Engineer: What is the target?

Analyst: It is a transcriptional regulator from Pseudoalteromonadaceae, possibly just one domain of it. The site combines helical residues with neighboring loops.

Engineer: The target sequence is: MKNNALKKAINIFGDQTSLSKAIGCSQQNISYWLKTGKVAADKVIPLERATGIPRYEFRPDIFPDDNDNNKRAA

The starting antibody Fv, numbered sequentially along each chain, is: VH: QVQLVESGGGLVQPGGSLRLSCAASGFTFRYGQMSWVRQAPGKGLEWVSAILITDGETYYADSVKGRFTISRDNSKNTLYLQMNSLRAEDTAVYYCARRVYDRYADSLEVVWGQGTLVTVSS VL: QSALTQPASVSGSPGQSITISCTGTSSDVEGYSVGSWYQQHPGKAPKLMIYGVSTRPSGVSNRFSGSKSGNTASLTISGLQAGDEADYYCSSYAASTILYVFGTGTKVEIK

Co-folded model of the target and the binder:
């Protein structure tokens, strides 16, 4: 649960239906993404806006979090 | 721990301008959302503006669009609210706020500053 | 103007329970969902008491509980204490404006 950004997003809004309204999708979409482990690419930024959870926690394959880490490692 | 400290409030005449600052400590600006929330004397809370730190997207309540500009300076860990064309109805205490998901507590927190008073009066 | 309506005040006696309602009327396609409650003492910044309808943040007393039915959210305060005298605001994410909105506010008074 701690390491699944979509589960955190659901918890912030209370249930899947409430989250779906916040990002403009269906509750069935959210249930499907929980099963596959992969939110739709076009909903990642809406999720970040609504929840404050960084986009790289939802889809690191599209939005990697390597810019600040690389600079800090120097 | 995260702390937010607002400054820049004061007395200003209608049509004037003022810039509020919100100095943040205890985190670096990387991601998430920060907001300005105001409260007119004796009135309720109003969410005024927000910025998505990750890419700098900004959002405004209709009551302030075109007059207020939210911005940030990541090197100073500071959020700003530039307020132009001020009106009497903009008189309020202005708070900055940040939603933070604490993964160790597995809990959402909202951190607020102490507020800074803006008075718009002749 | 707020789309979230709360009673202006609610009062109760020490040790009793009170409930504050927050009713949204939504014009958006999927309706409107109230998820958060804030407490504000005079002269102080608000404090988050409930999110996700019924979840308490770390450090919030279990005397505070939240629930929802339809477009109405409720905050219940049990075992009322003098320190509970404050203003309470519900809040929701407004997807149409990409901002959060606050309810009209409720003053809780202890007799």
């Amino acid at each position: 649960m701690k390491n699944n950004a979509l589960k955190k997003a659901i918890n912030i809004f209370g249930d899947q239906t409430s989250l779906s309204k916040a990002i403009g999708c269906s509750q069935q979409n959210i249930s499907y993404w929980l099963k596959t482990g992969k939110v739709a690419a076009d909903k990642v930024i809406p999720l970040e806006r609504a929840t404050g959870i960084p986009r790289y926690e939802f889809r690191p394959d599209i939005f990697p979090d390597d810019n600040d880490n690389n600079k800090r490692a120097a | 721990q995260v702390q937010l400290v607002e400054s820049g409030g004061g007395l200003v005449q209608p049509g004037g301008s003022l810039r509020l600052s919100c100095a943040a400590s205890g985190f670096t600006f990387r991601y998430g959302q920060m907001s300005w929330v105001r409260q007119a004397p004796g009135k309720g809370l109003e969410w005024v503006s927000a910025i998505l730190i990750t890419d700098g997207e900004t959002y405004y309540a209709d009551s302030v669009k075109g007059r207020f500009t939210i911005s940030r300076d990541n090197s100073k860990n500071t959020l700003y609210l530039q307020m132009n064309s001020l009106r009497a109805e903009d008189t309020a205490v202005y708070y900055c706020a940040r939603r933070v998901y604490d993964r160790y507590a597995d809990s959402l927190e909202v951190v607020w500053g102490q507020g800074t008073l803006v008075t718009v009066s002749s | 103007q707020s789309a979230l309506t709360q009673p202006a005040s609610v009062s109760g006696s020490p040790g009793q329970s009170i409930t504050i309602s927050c009713t949204g009327t939504s014009s958006d396609v999927e309706g409107y969902s109230v998820g958060s409650w804030y407490q504000q003492h005079p002269g102080k910044a608000p404090k988050l008491m409930i999110y996700g309808v019924s979840t308490r943040p770390s450090g919030v007393s279990n005397r505070f509980s939240g629930s929802k039915s339809g477009n109405t959210a409720s905050l219940t305060i049990s075992g009322l204490q003098a320190g509970d005298e404050a203003d309470y605001y519900c809040s929701s994410y407004a997807a149409s404006t990409i901002l959060y909105v606050f309810g009209t506010g409720t003053k809780v008074e202890i007799k």

Which residues form the site, and what is the evidence?

Analyst: It includes target K8, I12, F13, S18 and A22, the stretch from E48 to R55, and the loop around D65. Each effect reflects how a predicted interface is rated, so structures and outcomes alike are computed, not measured.

Engineer: What does heavy T28I + light Y100W do?

Analyst: It is computed to be unfavorable. Heavy 28, in CDR-H1, has no stable contact either way. Light Y100, in CDR-L3, hydrogen-bonds to the target's A50 backbone, and tryptophan loses that bond. The pose shifts, and packing on target E48, R55 and A22 is lost elsewhere. The missing hydroxyl may contribute, but neither mutation is isolated.

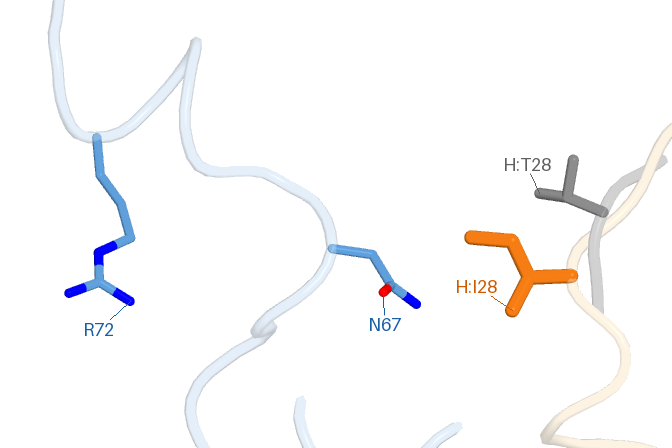
Heavy T28I near target N67 and R72, with the old side chain gray, the new one orange and target residues blue. The close-ups each come from a single predicted structure, whose polar contacts are dashed; the text follows the consensus of the predictions, so the two can differ.

Engineer: And heavy Q33V + light I98T?

Analyst: This pair is computed to be favorable and becomes the current lead. In CDR-H1, glutamine only grazes target R49, whereas valine packs against it. Light 98, in CDR-L3, keeps its packing on R49, and heavy Y59 gains a hydrogen bond to it. Short, branched side chains may accommodate that long arginine better.

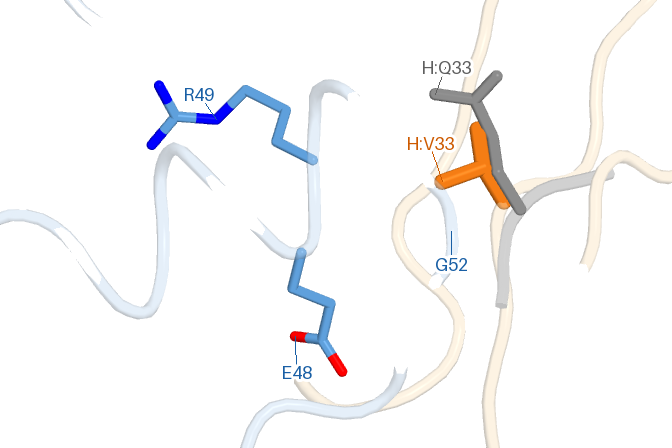
Heavy Q33V with target E48, R49 and G52.

Engineer: What about heavy L52M + heavy Y104Q?

Analyst: The effect is computed to be neutral, so the current lead stays. In CDR-H2, leucine packs on target E48, and flexible methionine also reaches I45 and R49. Heavy 104, in CDR-H3, makes no lasting contact. Heavy R103 gains a salt bridge to target E57, yet the added contacts bring no net benefit.

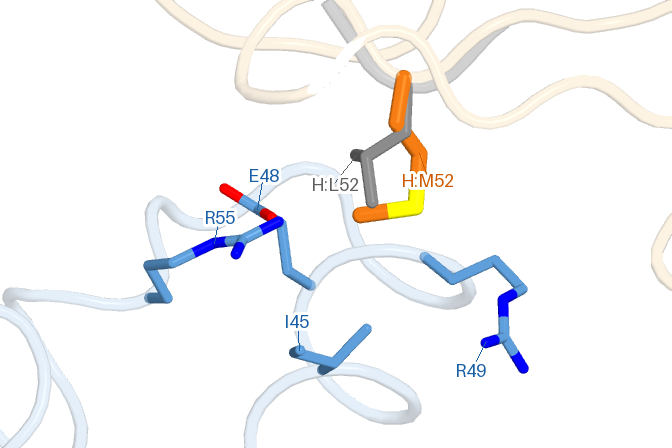
Heavy L52M with target I45, E48, R49 and R55.

Engineer: How does light Y51D + light Y100N fare?

Analyst: It is computed to be strongly unfavorable. Light 51, a framework position, trades packing on target I12 for a salt bridge with K8, while asparagine at light 100 loses the A50 bond. The pose moves, and heavy Y31, V33 and R99 lose contacts. The new charge pair apparently cannot replace what the tyrosines provide.

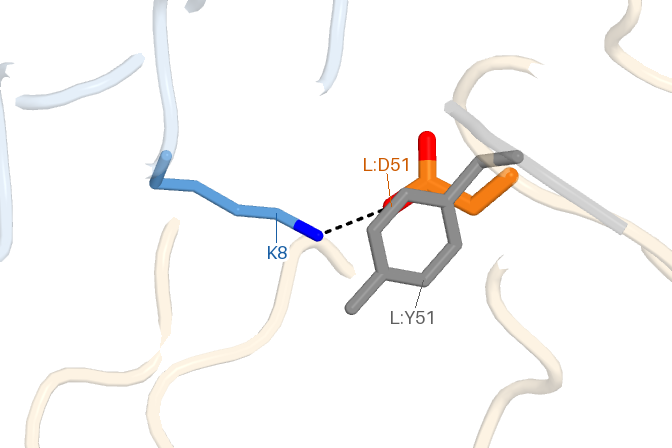
Light Y51D with target K8, the old binder laid onto the new pose.

Engineer: What happens with heavy R30G + light G52I?

Analyst: The result is computed to be highly unfavorable, with no reliable placement of the antibody. In the current lead, heavy R30 in CDR-H1 forms a salt bridge with target D65 and packs on N67. Light G52 in CDR-L2 bonds backbone to backbone with target I12. Losing the charge could matter, as could crowding that close approach.

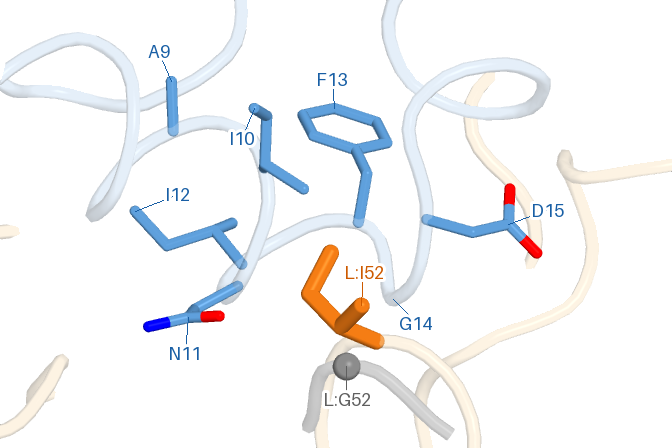
Light G52I beside target N11, I12 and F13, the mutant laid onto the earlier pose.

Engineer: And heavy L52V + heavy Y104F?

Analyst: That is computed to be neutral and is not kept. Valine still packs on target E48, and heavy 104 remains unengaged, although heavy R99 loses its A50 bond and light T98 its R49 packing. Heavy 52 seems to accept aliphatic side chains of different sizes.

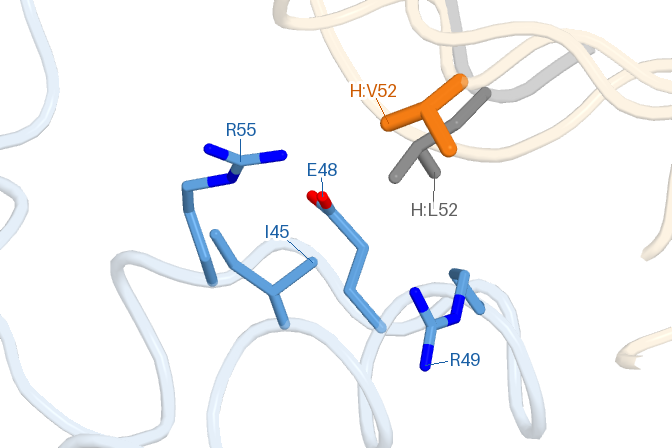
Heavy L52V with target I45, E48, R49 and R55.

Engineer: What about heavy R30Y + light G52L?

Analyst: This mutant is computed to be strongly unfavorable, and no trustworthy pose emerges. Tyrosine cannot supply arginine's salt bridge to target D65, and leucine adds bulk where glycine meets the I12 backbone. The same positions change as before, so their effects remain entangled.

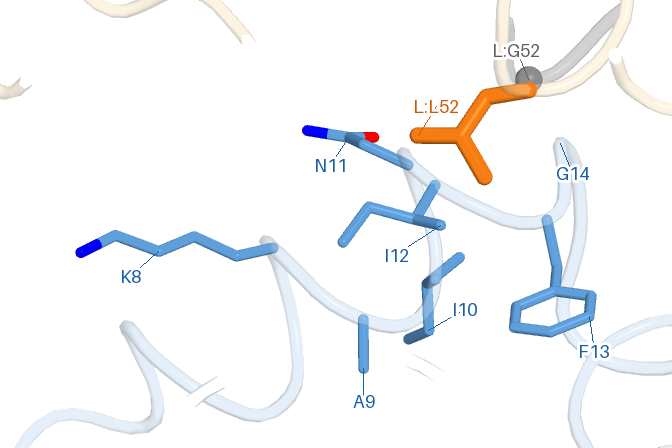
Light G52L beside target N11, I12 and F13, the mutant laid onto the earlier pose.

Engineer: What does heavy Y104F + light Y51L give?

Analyst: A change computed to be very unfavorable. Heavy 104 still has no stable partner, while leucine at light 51 loses tyrosine's packing on target I12. Heavy R99 and Y101 gain packing, but hydrogen bonds to target D65 and E48 disappear. Since Y104F also occurs in a neutral pair, Y51L is the likelier cause, suggesting that hydrophobicity alone cannot replace the ring.

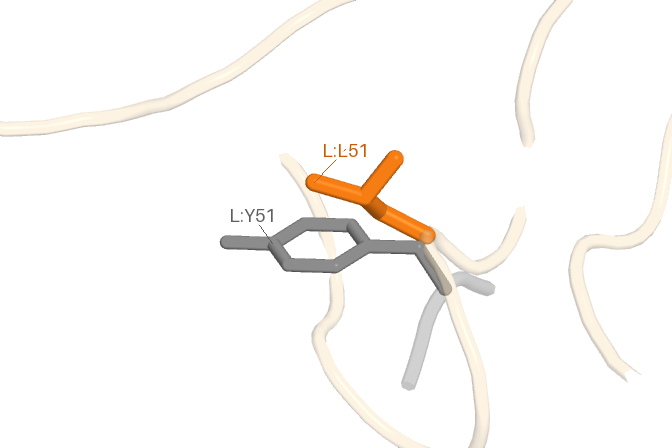
Light Y51L, the old binder laid onto the new pose, with no target residue near enough to draw.

Engineer: And heavy D102E + heavy Y104S?

Analyst: Together they are computed to be neutral, leaving the current lead in place. Neither CDR-H3 position holds the target before or after, which probably explains the tolerance. Heavy Y31 loses its bond to target D65 without an evident net cost.

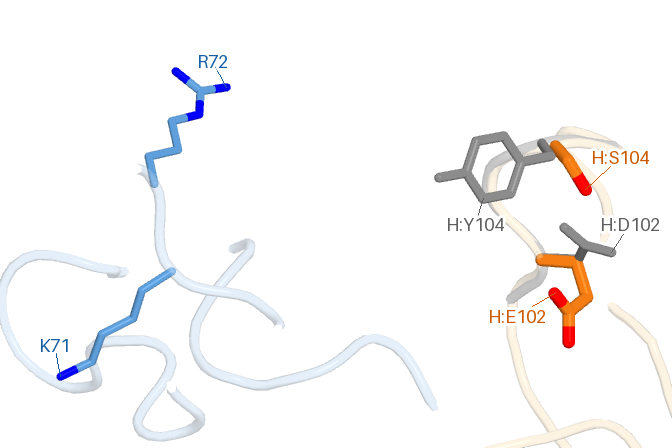
Heavy D102E + heavy Y104S near target K71 and R72.

Engineer: How about heavy R99Q + light G35S?

Analyst: This is computed to be favorable, and the current lead takes both mutations. In CDR-H3, arginine bonds to the backbone of target R49 and A50, while glutamine bonds to that of T51. A shorter, uncharged polar group may suit this helix end. Light 35, in CDR-L1, shows no stable contact either way. Light Y51 gains packing on target N11, and light K68 loses its S18 bond. The credit belongs to the pair.

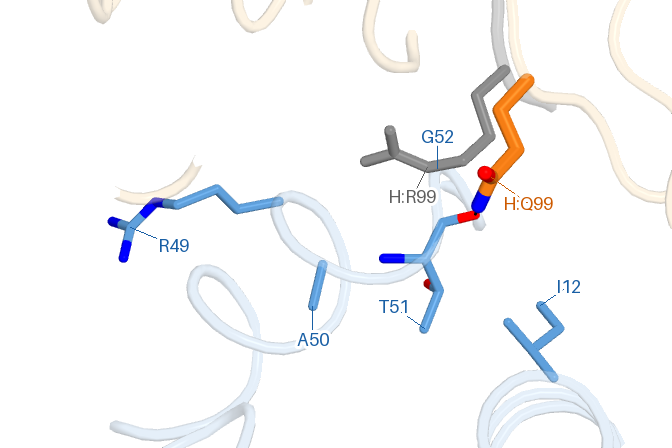
Heavy R99Q with target R49, A50, T51 and G52.

Engineer: What about heavy Y101D + light G52I?

Analyst: It is computed to be severely unfavorable, without a dependable pose. Heavy Y101, in CDR-H3, normally packs on target K8 and I12, and aspartate offers little nonpolar surface. Light G52I again puts bulk beside the I12 backbone, so both mutations could disturb the same patch.

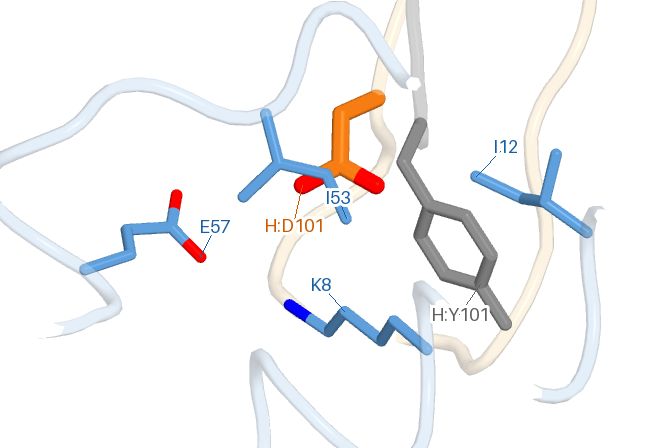
Heavy Y101D with target K8, I12, I53 and E57, the mutant laid onto the earlier pose.

Engineer: And heavy R30Y + heavy Q99V?

Analyst: These are computed to be strongly unfavorable. Heavy 30 goes from hydrogen bonding with target N67 to packing on it. Valine at heavy 99 cannot make glutamine's T51 bond and only brushes T51 and G52. Packing on target E48 and N11 also goes. Losing the polar groups plausibly hurts, though R30Y still permits a pose here.

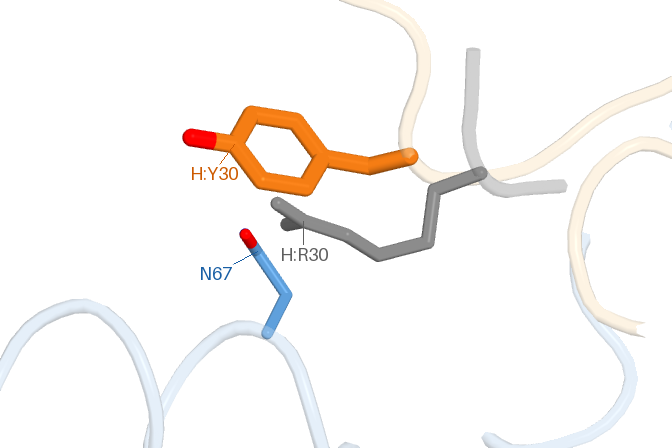
Heavy R30Y with target N67.

Engineer: What comes of heavy Y101W + light Y100W?

Analyst: The combination is computed to be neutral and is not adopted. Tryptophan at heavy 101 preserves packing on target K8 and I12, so another aromatic seems acceptable. Light W100 again lacks the A50 bond, while other contacts come and go. That bond therefore looks dispensable in this setting, unless the other changes compensate.

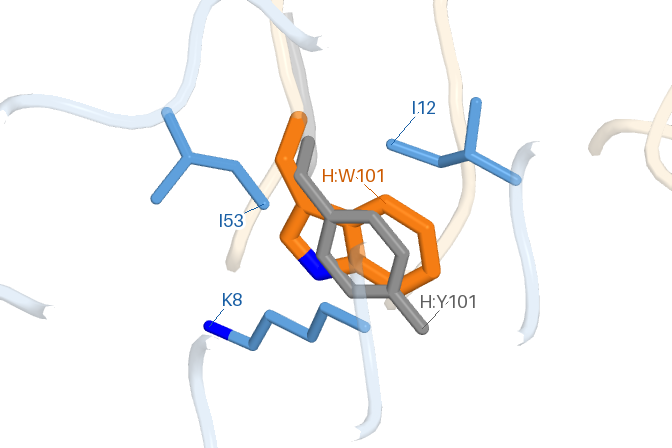
Heavy Y101W with target K8, I12 and I53.

Engineer: How does heavy Q99Y + light G52H turn out?

Analyst: It is computed to be highly unfavorable, and the pose is uncertain. Rings replace both the glutamine that bonds to target T51 and the glycine that bonds to I12. Every replacement of light G52 so far gives this result, suggesting a lack of room, although each comes with another mutation.

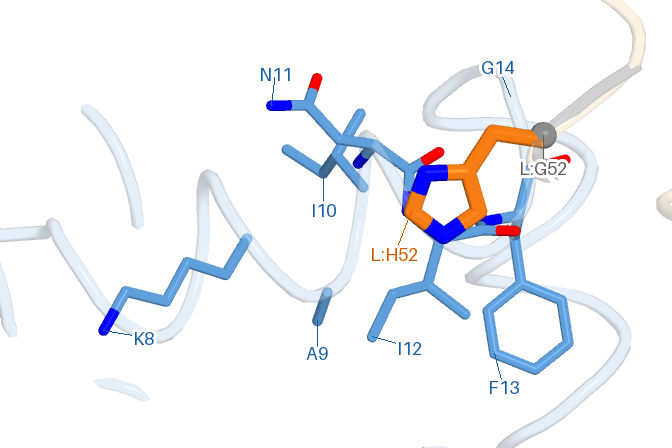
Light G52H beside target N11, I12 and F13, the mutant laid onto the earlier pose.

Engineer: And heavy D55E + heavy Q99Y?

Analyst: That pair is computed to be unfavorable. Glutamate in CDR-H2 keeps the salt bridge with target R55. Tyrosine exchanges the T51 bond for one to the R49 backbone and packs on T51 and G52, while heavy T54 loses its E48 bond. Either larger side chain may displace its neighbors. Because Q99Y permits a pose here, light G52H looks more responsible for the previous result.

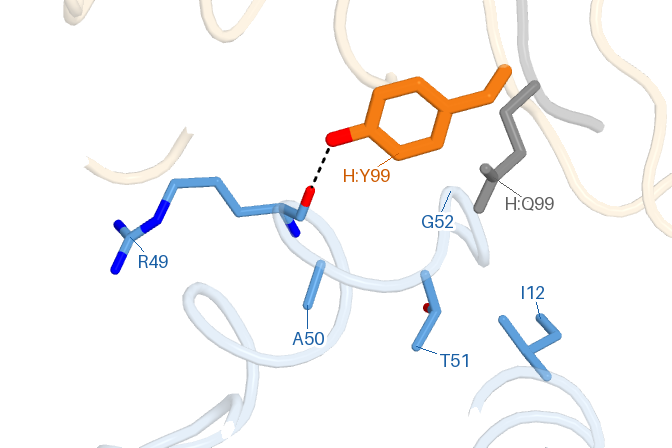
Heavy Q99Y with target R49, A50, T51 and G52.

Engineer: What does heavy A105G + light A94D do?

Analyst: It is computed to be favorable and becomes the current lead. Heavy 105, in CDR-H3, goes from no stable contact to grazing target K8, and light 94, in CDR-L3, stays unengaged. Heavy G32 gains a backbone bond to target E48, and heavy Y101 bonds to the K8 backbone and packs on I53. The loops may settle differently, but direct contacts at the mutated positions do not explain the gain.

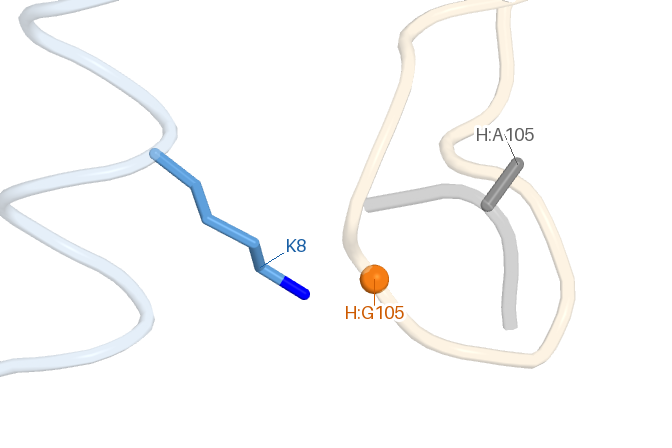
Heavy A105G with target K8, the old binder laid onto the new pose.

Engineer: Which design is best overall?

Analyst: The one carrying heavy Q33V + R99Q + A105G and light G35S + A94D + I98T. It is computed to be far more favorable than the start, with a confidently predicted interface. Its sequence is: VH: QVQLVESGGGLVQPGGSLRLSCAASGFTFRYGVMSWVRQAPGKGLEWVSAILITDGETYYADSVKGRFTISRDNSKNTLYLQMNSLRAEDTAVYYCARQVYDRYGDSLEVVWGQGTLVTVSS VL: QSALTQPASVSGSPGQSITISCTGTSSDVEGYSVSSWYQQHPGKAPKLMIYGVSTRPSGVSNRFSGSKSGNTASLTISGLQAGDEADYYCSSYDASTTLYVFGTGTKVEIK

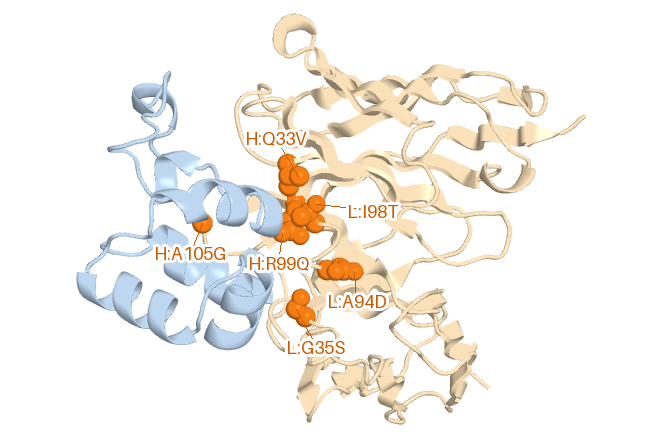
The whole final complex, with the target pale blue, the binder pale orange and side chains that differ from the start as orange spheres.

Engineer: So what does this target want from a binder?

Analyst: Around target K8 through F13, the predictions favor glycine at light 52, tyrosine at light 51 and an aromatic at heavy 101, with light Y93 covering F13, A22 and A50.

Around target E48 to R55, they favor compact side chains at heavy 33 and light 98, an aliphatic one at heavy 52, and an acid at heavy 55 facing R55. Hydrogen bonds come from heavy T54 to E48, heavy Y59 to R49, heavy Q99 to T51 and light Y100 to A50. Heavy R30 and Y31 hold the target's D65 to N67 loop.

The predictions argue against bulk at light 52, losing the ring at light 51, and valine or tyrosine at heavy 99, while heavy 104 appears tolerant. All these preferences are inferred from paired mutations, and extra contacts alone do not guarantee stronger predicted binding.